# Designing a minibinder against a SocA-like Panacea domain

The target, a bacterial antitoxin SocA-like Panacea domain-containing protein, poses a mixed chemical problem. Its site combines an N-terminal strand, which offers backbone hydrogen bonds and hydrophobic side chains, with helices where aromatic residues lie beside charged ones. A binder must cover the nonpolar surface without leaving polar groups unpaired.

Target sequence: MKITFDIPWTRYALIAELAKRLDGVNPQFGKTVLEKLVFFLQEIYGIKCGYDFELYSYGPFDSQLLGDLDLVEHWGGVTVLRVNNSFGGYRIQPSEKVDSIVGKAKEFIEDQKTEKALDDLVSNYGAMTARDLELRATTVYVERGLRKKGEYRSKEKICSLVSQIKPKFDFQEIEQAVLELKKRSHIEFTD

Starting binder, 63 residues: KTIKEKLEILEEKNNGKPDLSQLMAIRLNLVTEEEREKIKKFFDEVFDNPDPDEVTLDADEKR

A model of the two together, with the target as the first chain:
């Protein structure tokens, strides 16, 4: 039995490119931050990465992204390091083959739409903590879910749903995130 | 249990063309070091090959 595999070079190159762009920008760049930034590329910027994000532990998550990261690490595109036993978590750094992996999907990475989306992503979200990104990702996920269902979208409705999903955030910080995303036109709602 | 059995399941779930990253996930649950090395070499072959879409993994192995 001989098997061929689908090889999504665009996804691998995107992980490698994000590692390059976030190096020296975000000291918390690890699996959690990567997940949120890729989610934003798909849902805010319309960059078709091929992930299907689900509400895992009430935050957007796709386990396929972590498998892609493992393979990019295997090829030497990045190094994934466990950080500090007391706090846990991981850091992702570019490694020797990072440019080789980006080069596998050069046409995709260098496309003008992709380039602008990556620039805007890093500018708007690249330096945020994992906690700040979690709140904003949940907010986008909620707004897109309401949009898909054709349901009425108000600031109050979005804030309420985010608060139910993520009770660790207080209302003021949820409202601030909702208004910030609206101002950027990254979510939409009717006052 | 065996690489062949795991790959048959993976192929069936994906209508004959599984994602390469799904093979990476299976690697963690393999029984033998020989099977792990076979898959590791396959990943390197895919990366180095100018026509990677034509690279196949032989699930029948042995020899």
């Amino acid at each position: 039995m001989k098997i061929t595999f689908d090889i999504p070079w665009t996804r691998y190159a995107l992980i490698a490119e994000l590692a390059k762009r976030l190096d020296g920008v975000n000291p918390q760049f690890g699996k959690t931050v990567l997940e949120k930034l890729v989610f934003f590329l798909q849902e805010i910027y319309g960059i078709k990465c091929g992930y299907d994000f689900e509400l895992y532990s009430y935050g957007p998550f796709d386990s396929q992204l972590l498998g892609d990261l493992d393979l990019v690490e295997h090829w030497g595109g990045v190094t994934v390091l466990r950080v500090n036993n007391s706090f846990g978590g991981y850091r992702i750094q570019p490694s020797e083959k990072v440019d080789s992996i980006v080069g596998k999907a050069k046409e995709f990475i260098e496309d003008q739409k992709t380039e602008k989306a990556l620039d805007d992503l890093v500018s708007n979200y690249g330096a945020m903590t994992a906690r700040d990104l979690e709140l904003r990702a949940t907010t986008v996920y909620v707004e897109r879910g309401l949009r898909k269902k054709g349901e009425y979208r108000s600031k109050e409705k979005i804030c309420s749903l985010v608060s139910q999903i993520k009770p660790k955030f207080d209302f003021q910080e949820i409202e601030q995130a909702v208004l910030e995303l609206k101002k950027r036109s990254h979510i939409e709602f009717t006052d | 249990k065996t690489i062949k059995e795991k790959l048959e399941i993976l192929e069936e779930k994906n209508n004959g063309k599984p994602d390469l990253s799904q093979l990476m996930a299976i690697r963690l649950n393999l029984v033998t070091e020989e099977e792990r090395e076979k898959i590791k070499k396959f990943f390197d072959e895919v990366f180095d090959n100018p026509d990677p879409d034509e690279v196949t993994l032989d699930a029948d192995e042995k020899r």

All structures here are computational predictions, and every outcome is a calculated assessment of their interfaces, not a measurement. Each candidate mutates the working design, meaning the best binder so far, and is compared with it.

## The N-terminal strand and the tryptophan surface

The first candidate combines L20N, F42L and L57A, and is predicted to diminish binding greatly. In the starting binder, L20 of helix 2 lies against target F5, I7, L71 and W75, while strand residue L57 and, marginally, F42 also meet F5. The candidate yields no reliable pose and is discarded. Smaller or more polar side chains around target F5 plausibly weaken the hydrophobic center, though their effects cannot be separated.

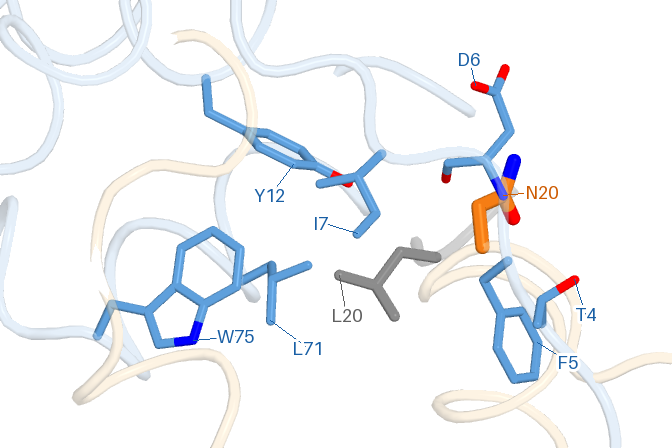
L20N, with the variant laid onto the earlier pose near target F5, I7, L71 and W75; the old side chain is gray, the new one orange and target residues blue. These views use one predicted model apiece and draw its polar contacts as dashes; the description keeps to bonds found in a majority of the models.

With F47L and P52G, predicted affinity is higher, and this becomes the working design. Leucine at 47, in helix 3, retains contact with target W9 and W75 and the backbone hydrogen bond to K104, but no longer reaches I101. In the following loop, glycine gains a backbone hydrogen bond to target W9, which proline only grazed. Added backbone freedom may contribute, but neither mutation is tested alone.

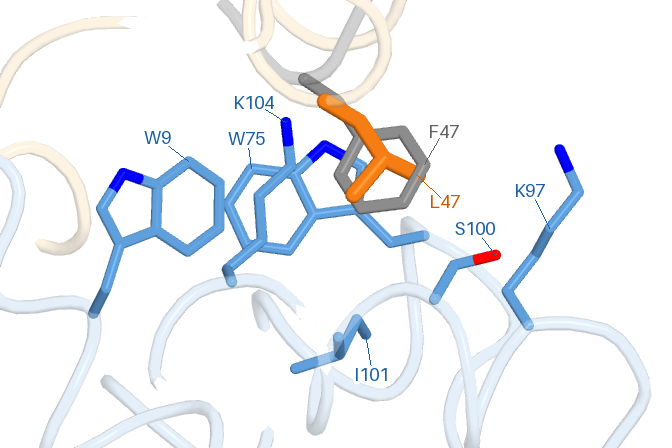
F47L beside target W9, W75, I101 and K104.

L23Y, F43S and D60L together are computed to be strongly unfavorable, and are dropped. Serine at 43, in helix 3, trades nonpolar contact with target L71 and H74 for a hydrogen bond to H74. Leucine at 60 loses the aspartate's hydrogen bond to the backbone of target M1. Tyrosine at 23 keeps target F5 and adds I3, which apparently cannot compensate.

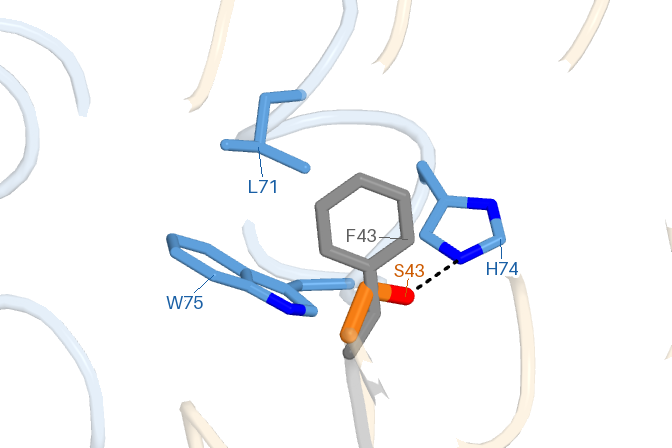
F43S with target L71, H74 and W75.

The next candidate carries F43L, P50N and L57F; its predicted binding is stronger, and all three are carried forward. Unlike serine, leucine at 43 preserves the contacts with target L71 and H74, suggesting that nonpolar character matters here more than a ring. Asparagine at loop position 50 gains a backbone hydrogen bond to target K104. Phenylalanine at 57 keeps the strand pairing with target I3 and presents a larger surface to F5. Binder K40 and D44 also regain earlier contacts with target H74.

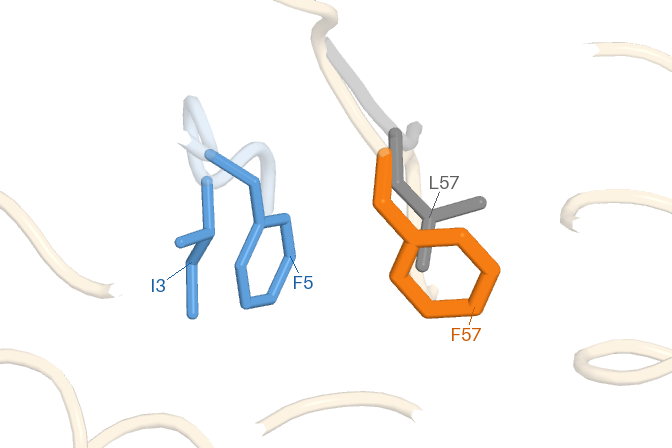
L57F next to target I3 and F5.

## The polar rim and the surroundings of target F5

D19T, L47Q and N50D make predicted affinity much lower and are not retained. In the working design, loop residue D19 forms a salt bridge with target R11, which threonine cannot supply. Glutamine places an amide where binder L47 met the target's tryptophans, and aspartate adds charge to the loop near target K104. No dependable pose emerges, so the new contacts are unknown.

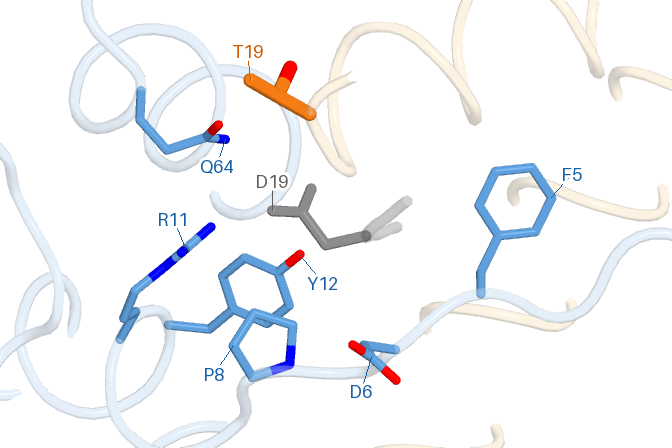
D19T, with the variant laid onto the earlier pose near target D6, P8 and R11.

For L10R, D19L and L47I, predicted binding is far weaker, and the working design stands. Arginine at 10, in helix 1, loses the leucine's contact with target F5. Leucine at 19 touches target P8 and Q64 but forfeits the R11 salt bridge. Isoleucine at 47 still meets both target tryptophans, so the first two mutations offer the more evident explanation.

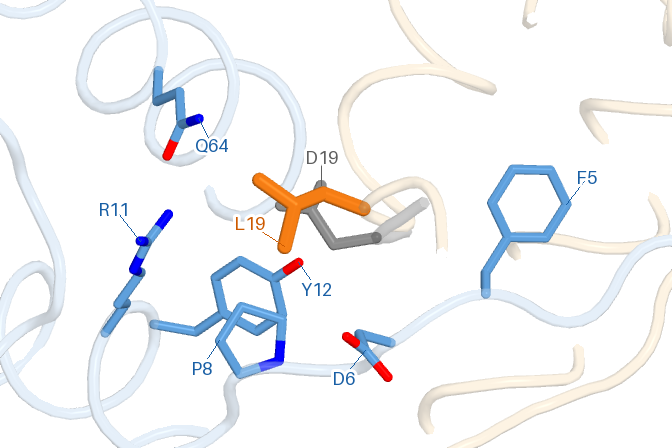
D19L near target P8, R11 and Q64.

Pairing K17M with L23Q is predicted to diminish binding sharply, so neither is kept. Loop position 17 is peripheral with either side chain. Glutamine at 23, in helix 2, still touches target F5, but a polar amide is probably a poorer partner for that ring than leucine. Binder L7 and E8 also lose their hold on the target's N-terminus.

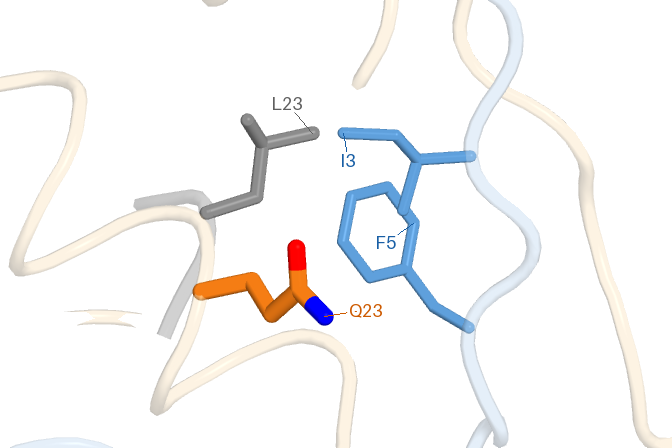
L23Q beside target I3 and F5.

A candidate with K4W, L20F and D44M is computed to be highly unfavorable and is set aside. Phenylalanine at 20 keeps the leucine's hydrophobic partners and adds target Y12, yet the backbone hydrogen bond with target D6 disappears, perhaps because the ring displaces the main chain. Methionine at 44 exchanges a hydrogen bond to target H74 for contact with W75. Tryptophan at 4 touches target M1, as lysine did.

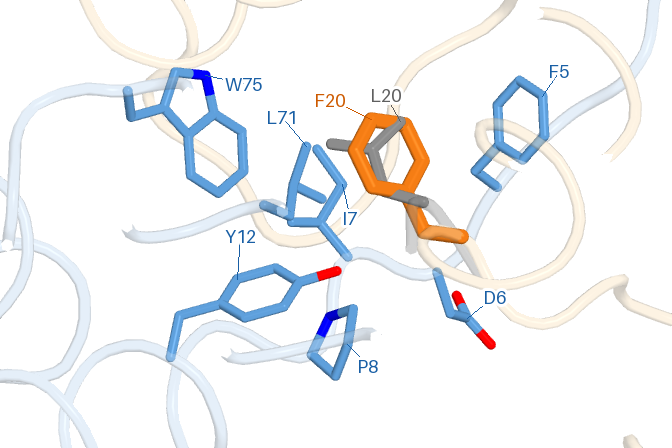
L20F among target F5, D6, I7, Y12, L71 and W75.

L7Q with D19L gives lower predicted affinity, leaving the working design unchanged. Glutamine in helix 1 abandons the leucine's contacts with target M1 and I3. Leucine at 19 again removes the salt bridge to target R11, and binder S21 loses its hydrogen bonds to target Y12. Relieving the aspartate's proximity to the like-charged target D68 does not appear to offset these losses.

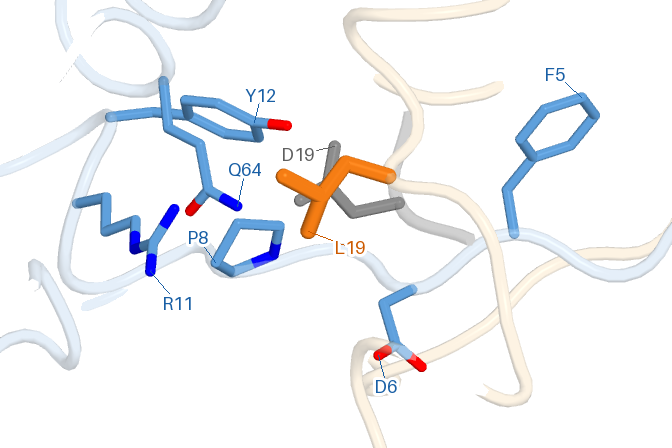
D19L with target D6, P8, R11 and Q64.

## Backbone pairing along the target strand

D53A, V55N and F57L yield much weaker predicted binding and are rejected. Alanine at loop position 53 loses the backbone hydrogen bond with target I7. Strand positions 55 and 57 remain paired with the target, but asparagine brings a polar group against target F5 and I7, and leucine withdraws the ring beside F5. Binder L10 and P18 also lose F5, suggesting a broader loosening of the cluster.

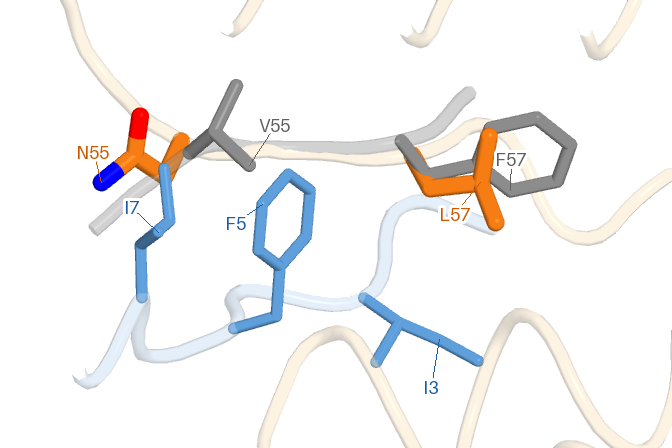
V55N and F57L along target I3, F5 and I7.

The combination K4L, L20P and D60A is predicted to diminish binding substantially, and is not adopted. Proline, which has no backbone NH, loses the hydrogen bond with target D6 and falls short of L71 and W75. Alanine at 60 gives up the hydrogen bond to target M1, while leucine at 4 maintains contact with that residue.

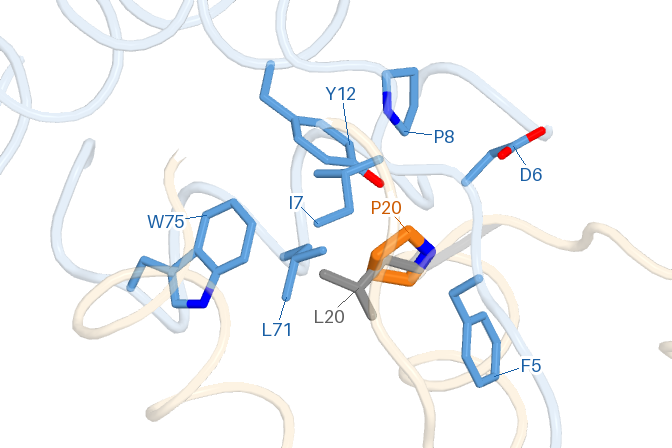
L20P near target F5, D6, I7, L71 and W75.

## The helical face and the adjoining strand

With S21F, M24T and D60V, predicted affinity is far lower, and the working design is retained. Serine at 21, in helix 2, hydrogen-bonds to target Y12 and D68; phenylalanine has no hydroxyl and rests against Q64 and G67 instead. Threonine at 24 only brushes target L71, where methionine covered L71 and H74. Valine at 60 loses the hydrogen bond to target M1.

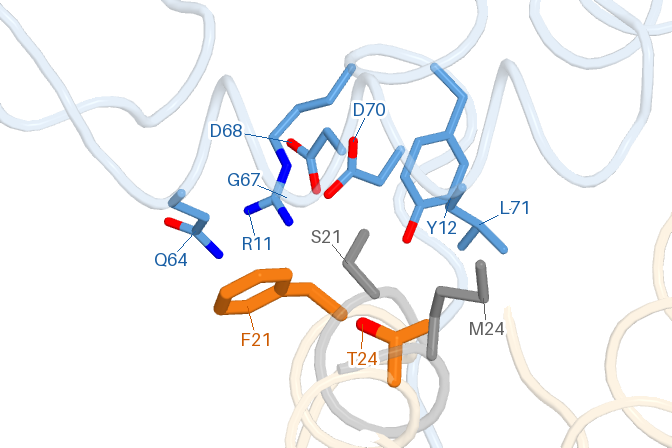
S21F and M24T facing target Y12, Q64, G67, D68 and L71.

S21T, M24F and E54T are computed to be favorable, and the candidate becomes the working design. Threonine at 21 preserves the hydrogen bonds to target Y12 and D68 and adds contact with G67. Phenylalanine at 24 spans target D70, L71 and H74. On the binder strand, threonine at 54 still meets target T4 but removes a negative charge near D6. Any of these could contribute.

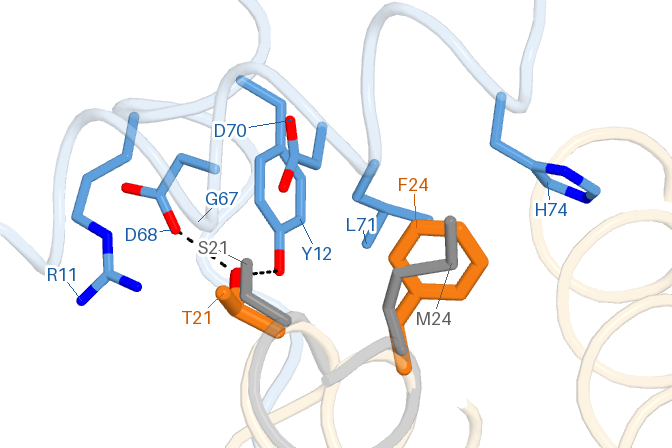
S21T and M24F against target Y12, G67, D68, D70, L71 and H74.

G16L and F24M give weaker predicted binding and are not carried forward. Leucine at loop position 16 loses glycine's marginal contact with target T4. Methionine at 24 keeps target L71 and H74 but not D70, which instead forms a salt bridge with binder R27. The result is consistent with a preference for the ring, although replacing a flexible glycine may also be costly.

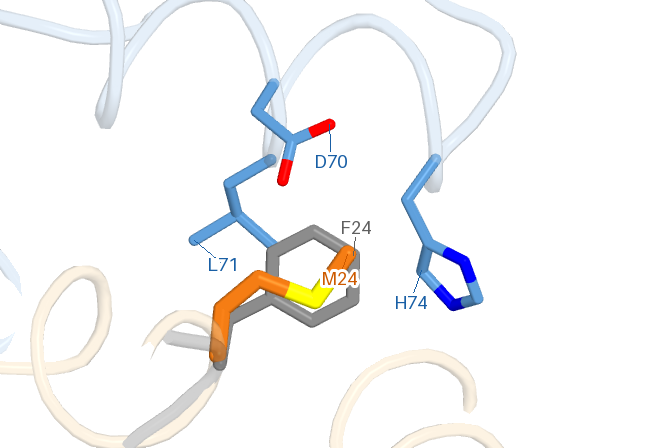
F24M beside target D70, L71 and H74.

For L7Y with V55I, predicted affinity is lower, so the working design stays. Tyrosine still meets target M1 and I3, and isoleucine keeps both the backbone pairing with target F5 and the contact with I7. Binder E11 loses target I3, but the contacts otherwise offer little explanation.

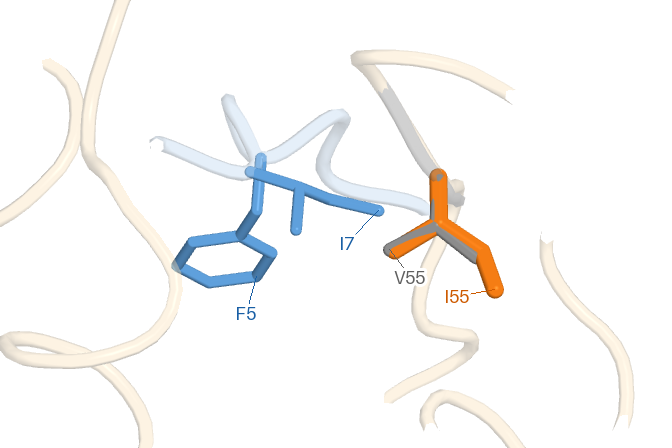
V55I next to target F5 and I7.

## What the target asks of a binder

The best design carries S21T, M24F, F43L, F47L, P50N, P52G, E54T and L57F. Its modelled interface is confident, and its predicted binding is much stronger than that of the starting binder.

Final sequence: KTIKEKLEILEEKNNGKPDLTQLFAIRLNLVTEEEREKIKKFLDEVLDNNDGDTVTFDADEKR

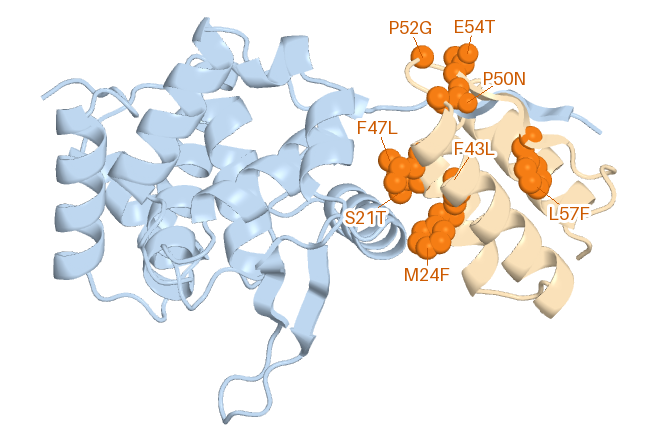
The final complex, with the target pale blue, the binder pale orange and side chains that differ from the start as orange spheres.

Because mutations come in groups, preferences at single positions remain inferences. The predictions favor a binder that holds the target strand through backbone hydrogen bonds from positions 18, 20, 53, 55, 57 and 59, and surrounds target I3, F5 and I7 with nonpolar side chains: leucines at 7, 10, 20 and 23, valine at 55 and phenylalanine at 57. Against the target helices, they favor phenylalanine at 24 and leucines at 43 and 47, followed by a loop with N50 and G52 whose backbone reaches target K104 and W9.

The favored polar anchors are binder D19 for target R11, a small hydroxyl side chain at 21 for target Y12 and D68, and binder D60 for the backbone of target M1, with a neutral residue at 54 near target D6. The predictions argue against polar substitutions in the hydrophobic cluster, nonpolar replacements for these anchors, and either proline or a bulky ring at binder position 20.